# Minibinder variants against an SCP2 domain-containing protein

The target was an SCP2 domain-containing protein from Actinomycetes.

Target sequence: MTSRPTFGTRELYDALAETLNGDPVWRKKAGKMTFGMTHVYTGELPLVVRMNFTEGVMSDVTVFDDVADVPSSEFVLSGDSKNWERMLMTGELSVNIALVSKQISVKGKMGPLMKNIPQFNYIIAKLIELEPRVLDDERA

Starting binder: SPPTEESLDEAAARIERELEKYWTLRDRSDKSREDLEALERAFPFILRLIARYARMLAEVQAQ

Structure prediction before any mutation:
């Protein structure tokens, strides 16, 4: 493996875009999915990243300094970076548990949210498969 | 479709109502002991509803 993306950075989401866009299973599963999505990490390893989906194609990965600067998104998923770590690095926090417990809170219309839960779970599974890592200097 | 079974739309709507009720109660600052006990019962119930909904979606998509 020549490159593990760094957790809590744009690099992780650039890698996700490459993975999803080249995945025929994803393209079939998410072929009607068209909306913007923002992920917000708070706490020790902060990140605000927006991505766009157009008929399942992920594009326009953009990092912002402040959530207030982010263009409108159909869904905003927010949580402490430790909760994102539990979900993305060890897999010990499932999407469903995170959602109900608000360890990852979601802003967005509930009907579309429920219909896209399988796609959200697929995205999280692919993020886990990328084996993101924390660099030593990120915590210094 | 079977006339006596819950539809995908009805199942999603029920989860939405239960989540909104659960989160509203969870976010209150003045919760009683009864409220805390209600939250404890609701959490696994809602997880079961979501799991059931996921199975319903998989069955529909497989057809």

All structures were computed, and all effects on binding were estimated from them rather than measured.

## The surface around target Asn96 and Val100

Round 1 applied L19E/L47A to the starting binder, the first template. Leu19, in binder helix 1, had rested on target Val100 and Met110, and Leu47, in helix 2, on target Asn96, Ile97 and Val100. The pair was predicted to be very harmful, and no reliable binding mode emerged. A charge beside nonpolar side chains or a gap left by alanine could each have been responsible.

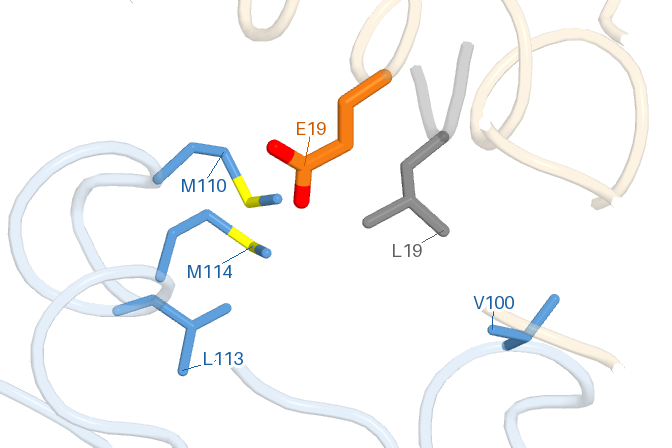
L19E is overlaid on the template pose, with the old side chain gray, the new one orange, and target Val100, Met110, Leu113 and Met114 blue. Dashes in these pictures mark polar contacts in a single prediction; a bond that most other predictions lack is treated as absent in the text.

Round 2 tested W23Y/I50N. Binder Trp23 had hydrogen-bonded to the backbone of target Val100 and lain against Lys102 and Met110, while binder Ile50 had touched target Asn96. The variant ranked far lower, and its placement was uncertain. Tyrosine may have been unable to reproduce the indole's hydrogen bond, or asparagine may have been too polar to replace isoleucine.

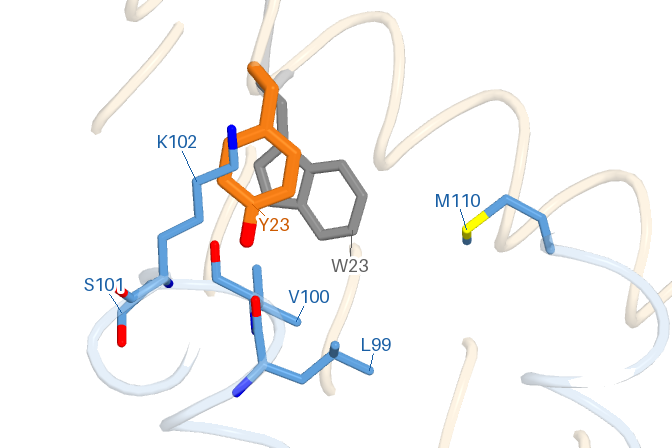
W23Y is superimposed on the template pose near target Val100, Lys102 and Met110.

In round 3, I50Y alone replaced the binder isoleucine that met target Asn96. Predicted affinity was much lower. No dependable complex was obtained, perhaps because the aromatic ring needed more room than the site offered.

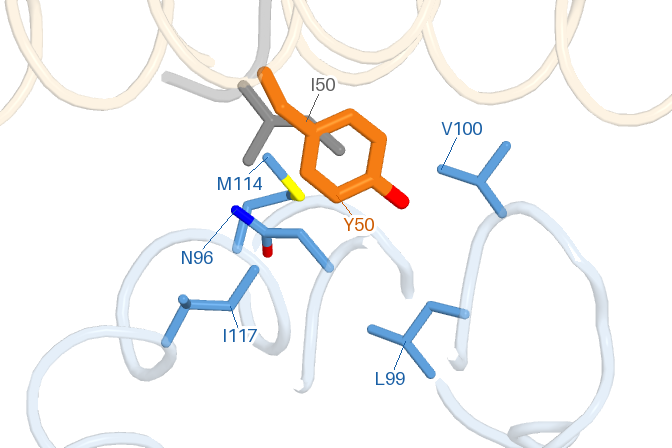
I50Y is shown with target Asn96, Leu99, Val100, Met114 and Ile117.

Round 4, L47A/L57F, altered two binder leucines, the first lying against target Asn96, Ile97 and Val100 and the second against target Pro118. Together the edits were predicted to destabilize the complex severely, and the binder's position became unclear. Lost packing at one site and crowding at the other were both plausible causes.

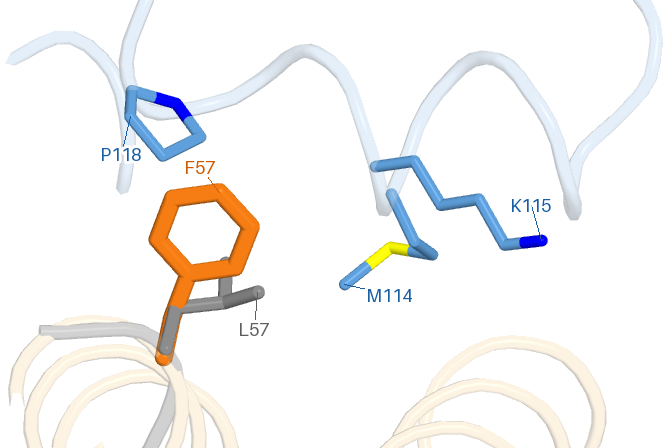
L57F is laid onto the template pose beside target Met114, Lys115 and Pro118.

Round 5 introduced L19A/Y22L into helix 1. Both original residues had contacted target Val100, and binder Leu19 had also reached target Met110. The combination was predicted to be strongly deleterious and gave no trustworthy arrangement. The smaller side chains probably covered Val100 less well, although their effects could not be separated.

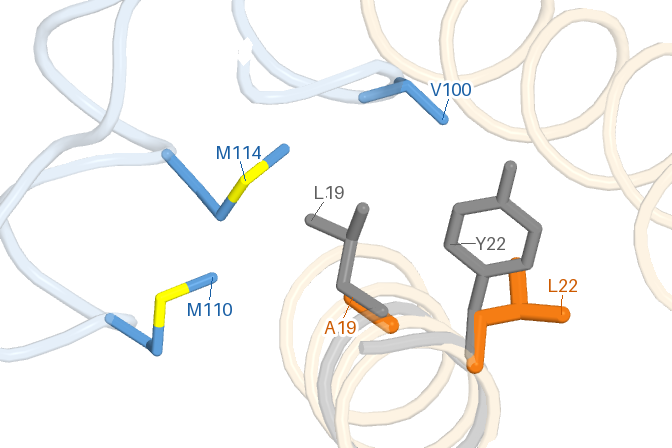
L19A/Y22L is overlaid on the template pose with target Val100, Met110 and Met114.

## Binder helix 2 and the edge at target Ser101

Round 6 made R48Q at a binder position with no persistent target contact. The edit was predicted to be neutral and was not carried forward. Glutamine likewise formed no lasting contact, which probably explained the tolerance. Elsewhere, binder Leu19 lost touch with target Met110.

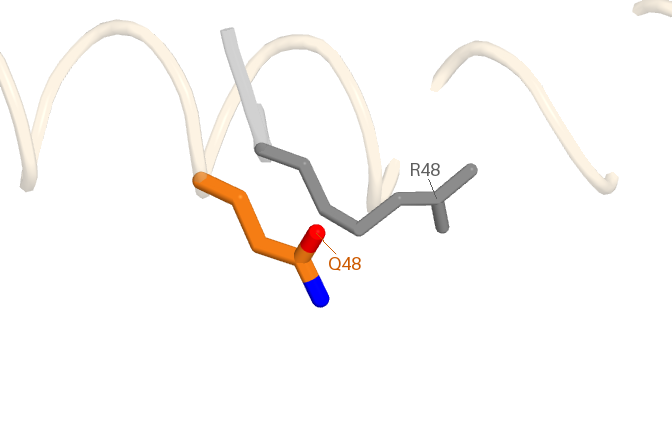
R48Q is shown with no target residue near enough to be drawn.

In round 7, L47F put a ring where the binder's leucine had met target Asn96, Ile97 and Val100. This design ranked far below the template and could not be placed with confidence. Because phenylalanine is also hydrophobic, the result suggested that size and shape mattered against this target helix.

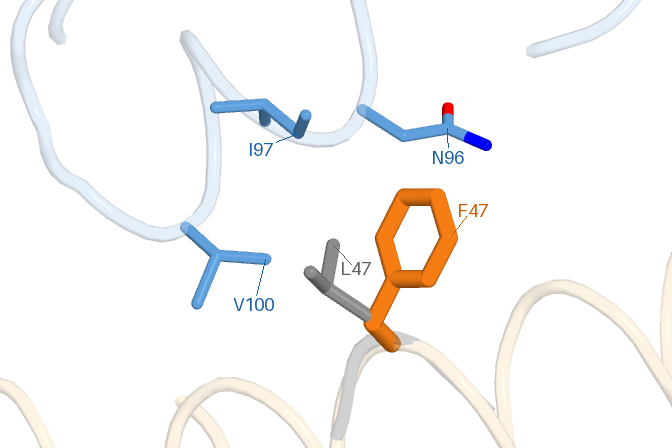
L47F is superimposed on the template pose at target Asn96, Ile97 and Val100.

Round 8 reversed a charge with R26E. Binder Arg26 had hydrogen-bonded to the backbone of target Ser101 and lain along Lys102. Predicted affinity was far lower, with no well-defined binding mode. Although glutamate might have attracted the lysine, it is shorter than arginine and cannot donate a hydrogen bond, and either difference may have mattered.

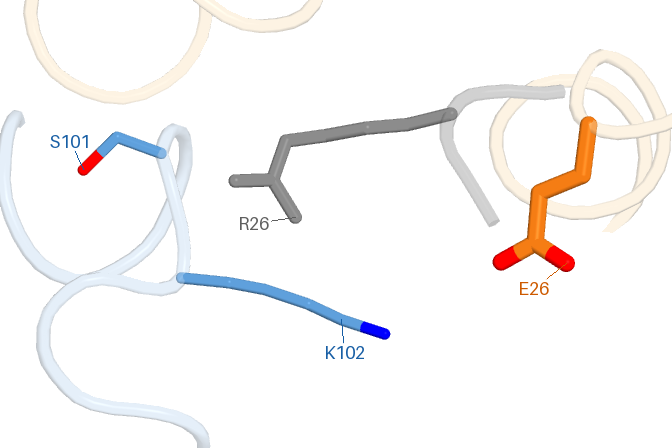
R26E is laid onto the template pose next to target Ser101 and Lys102.

Round 9 examined I50T, at the binder's contact with target Asn96. The edit was predicted to be highly harmful, and the complex was left unresolved. Threonine retains isoleucine's branching but is smaller and more polar, so it probably supplied too little nonpolar surface.

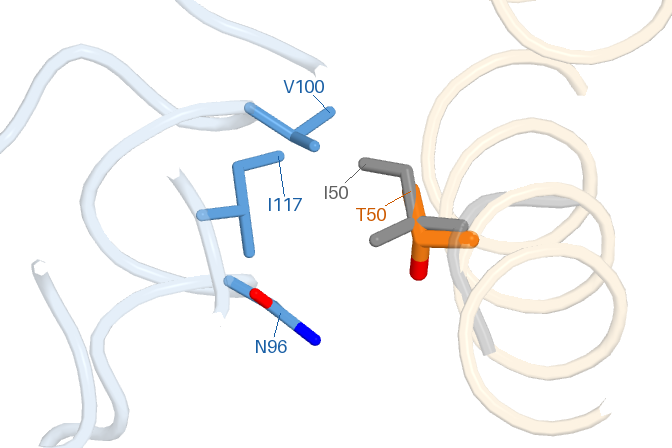
I50T is overlaid on the template pose among target Asn96, Val100 and Ile117.

Round 10 combined two helix 1 edits, D9Y/R26T. Binder Asp9 had only grazed target Lys115, whereas binder Arg26 had engaged target Ser101 and Lys102. The variant ranked much lower and had no credible placement. Losing the arginine's reach was a possible cause, but the new tyrosine could also have contributed.

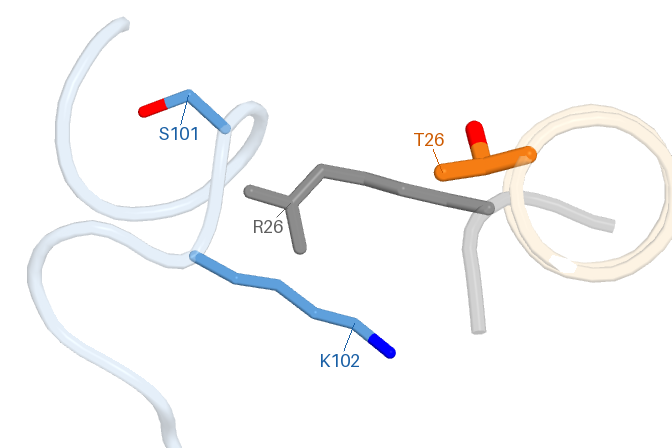
R26T is shown beside target Ser101 and Lys102.

## The ends of the binder

Round 11 tested E6A/Q61E. Binder Glu6 had made no consistent target contact, and binder Gln61 had just brushed target Lys29. The pair was predicted to be beneficial, and the variant became the template. Neither Ala6 nor Glu61 held a steady contact, so direct interactions did not explain the gain. Alanine's preference for helices or a loose attraction between glutamate and the target lysine might have helped.

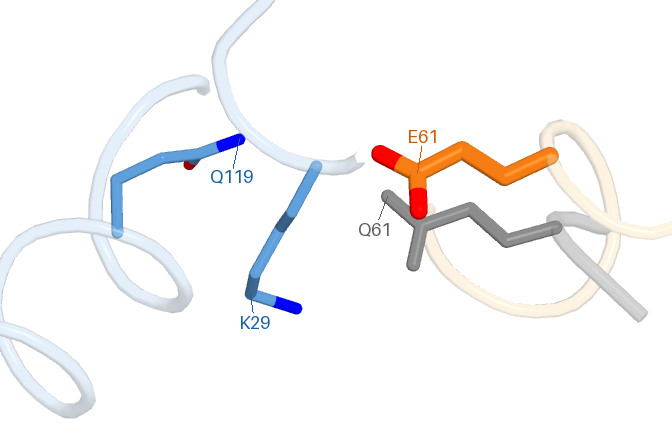
Q61E is shown with target Lys29 and Gln119.

## Binder helix 1 at target Val100 and Lys102

Round 12 added Y22D/R26Y to the new template. Binder Tyr22 had leaned on target Val100. Binder Arg26 had bonded to the target Ser101 backbone and touched Lys102, bringing two positive charges close. The edits were predicted to destabilize the complex greatly, and no reliable geometry was found. Any relief of repulsion was apparently outweighed, perhaps by lost contacts or by an aspartate next to the nonpolar valine.

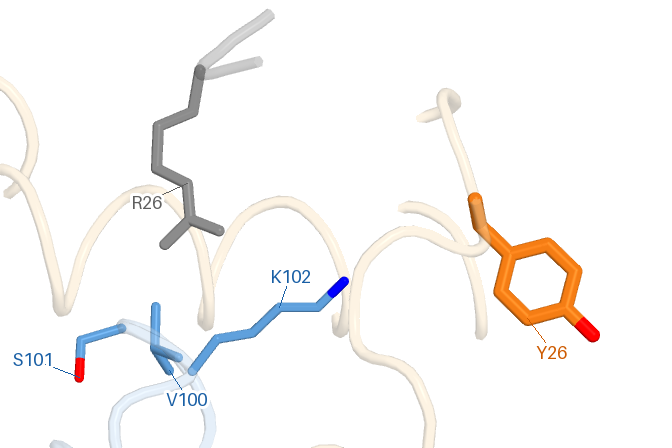
R26Y is superimposed on the template pose near target Val100, Ser101 and Lys102.

In round 13, L19Y enlarged the binder residue facing target Val100 and Met110. Predicted affinity was markedly lower. Tyrosine kept both contacts, binder Trp23 gained one with target Ser101, and binder Glu61 formed a salt bridge with target Lys29, while binder Arg26 lost its hydrogen bond to the Ser101 backbone. These changes did not clearly account for so large a drop, though the bulky ring may have fitted poorly.

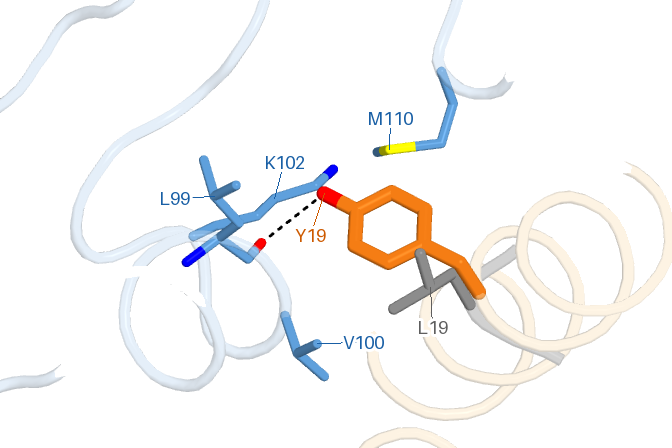
L19Y is shown among target Leu99, Val100, Lys102 and Met110.

Round 14, L19V/R26W, shortened the binder side chain on target Val100 and Met110 and replaced the arginine at target Ser101 and Lys102. It was predicted to be severely deleterious, and the binder's orientation was uncertain. Valine may have fallen short of its partners, or the rigid indole may have been hard to accommodate.

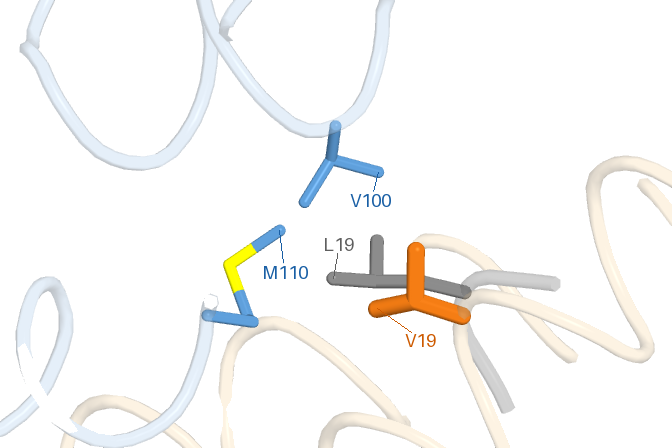
L19V is shown facing target Val100 and Met110.

Round 15 introduced R26A/L47Y, changing the binder's contacts with target Ser101 and Lys102 and with target Asn96, Ile97 and Val100, respectively. The design ranked far lower and yielded no convincing complex. Crowding by tyrosine would agree with the L47F result, but truncating the arginine could equally have been costly.

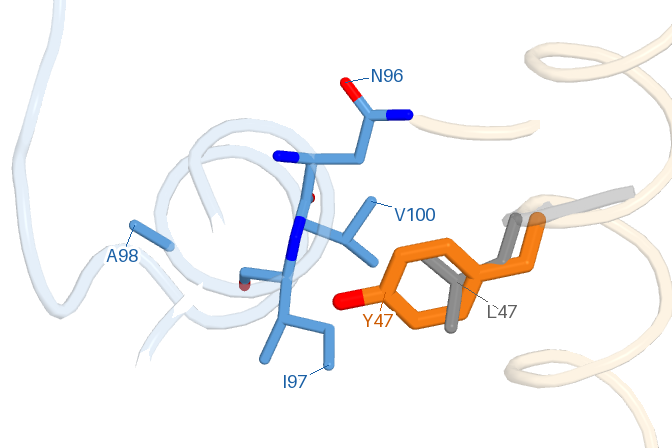
L47Y is laid onto the template pose beside target Asn96, Ile97, Ala98 and Val100.

In round 16, L19H replaced the binder leucine that lay on target Val100 and Met110. Predicted affinity was higher, and the edit joined E6A/Q61E in the template. Histidine preserved both contacts, reached target Lys102 and hydrogen-bonded to the backbones of target Leu99 and Val100. As with L19Y, binder Trp23 gained contact with target Ser101 and binder Arg26 lost its bond there, so those shifts did not distinguish the two outcomes. The likelier explanation was a compact ring that could pack while pairing with the target backbone.

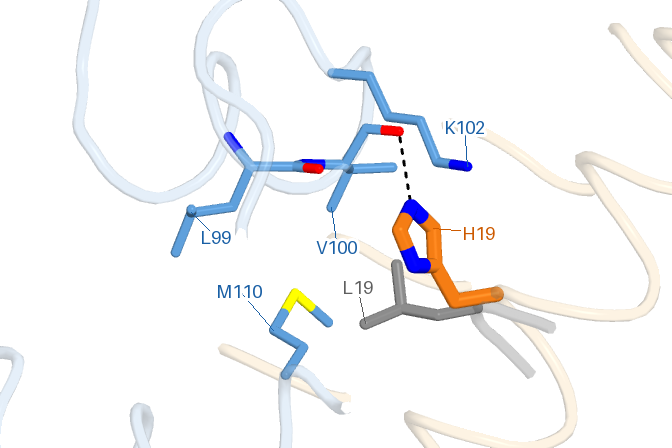
L19H is shown among target Leu99, Val100, Lys102 and Met110.

## The flank from target Lys109 to Pro118

Round 17 tested E16T. Binder Glu16 had touched target Lys109 and Gly111 and hydrogen-bonded to the glycine's backbone. The edit was predicted to be harmful. Threonine kept that bond and the Lys109 contact but no longer packed against Gly111. Binder His19 lost its bond to target Leu99 and its contact with Lys102, and a salt bridge from binder Glu5 to target Lys115 disappeared, although binder Ile15 now met target Met110. The shorter side chain may have shifted the seating of helix 1.

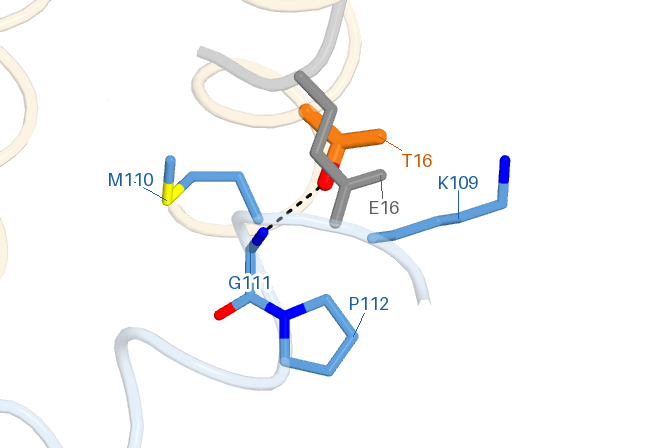
E16T is shown with target Lys109, Met110, Gly111 and Pro112.

Round 18 made L57S where the binder's leucine had covered target Lys115 and Pro118. The variant ranked much lower than the template. Serine made only glancing contact with Lys115 and none with Pro118. It was probably too small and polar to pack against the proline ring and the lysine's hydrocarbon stem.

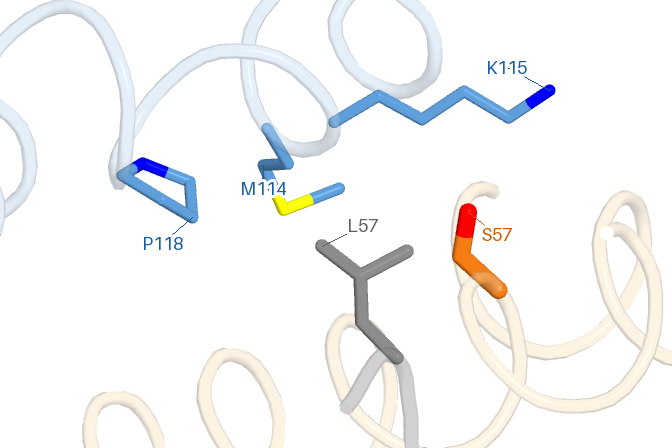
L57S is shown near target Met114, Lys115 and Pro118.

In round 19, E16W replaced the binder glutamate that touched target Lys109 and Gly111. It was predicted to destabilize the complex substantially. Tryptophan lay against target Met110 instead, giving up both contacts and the hydrogen bond to the Gly111 backbone. Extra nonpolar surface seemingly could not substitute for a side chain able to accept that bond.

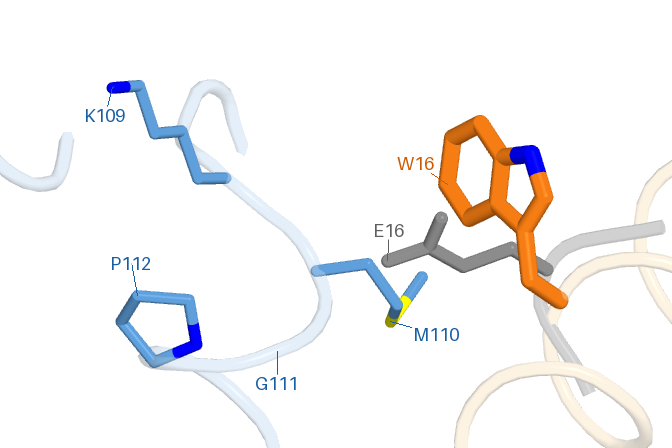
E16W is shown with target Lys109, Met110, Gly111 and Pro112.

## The interface as a whole

The best design overall came from round 16 and carried E6A/L19H/Q61E. It ranked far higher than the starting binder, and its interface was predicted with confidence.

Final binder: SPPTEASLDEAAARIEREHEKYWTLRDRSDKSREDLEALERAFPFILRLIARYARMLAEVEAQ

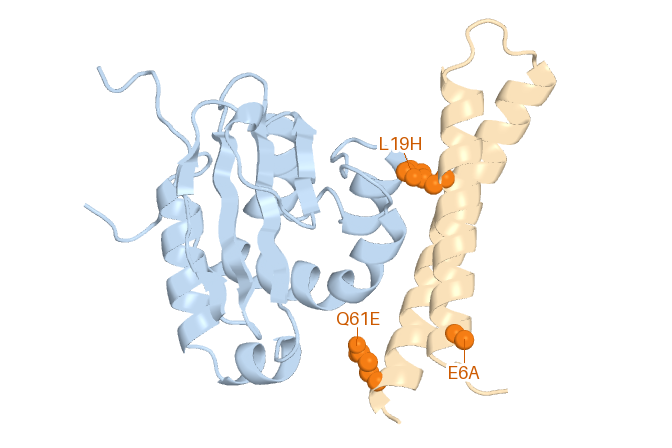
The final complex is shown with the target pale blue, the binder pale orange and the side chains changed by E6A/L19H/Q61E as orange spheres.

The predictions favored a binder that surrounded target Val100 and hydrogen-bonded to the nearby backbone. On binder helix 1, histidine was the best residue tried at position 19, Trp23 supplied another backbone bond, and glutamate at position 16 suited target Gly111 better than threonine or tryptophan. Arginine was preferred at binder position 26 wherever it was tested, although it was not among the final contacts. The edits E6A/Q61E were favored as a pair, for no evident structural reason.

On binder helix 2, the predictions favored medium-sized aliphatic side chains: Leu47 against target Asn96, Ile97 and Val100, Ile50 against target Asn96, and Leu57 against target Lys115 and Pro118. Binder Phe43 and Ile46 also covered target Val100, binder Ile15 and Tyr53 met target Met114, and binder Glu5 paired with target Lys115, but these positions were never varied.

The clearest changes to avoid in the binder were large aromatic rings at positions 16, 19, 47 and 50, small polar residues at 50 and 57, and a negative charge at 26. Within the contact surface, the one predicted gain came from a side chain that kept the existing packing and added hydrogen bonds to the target backbone.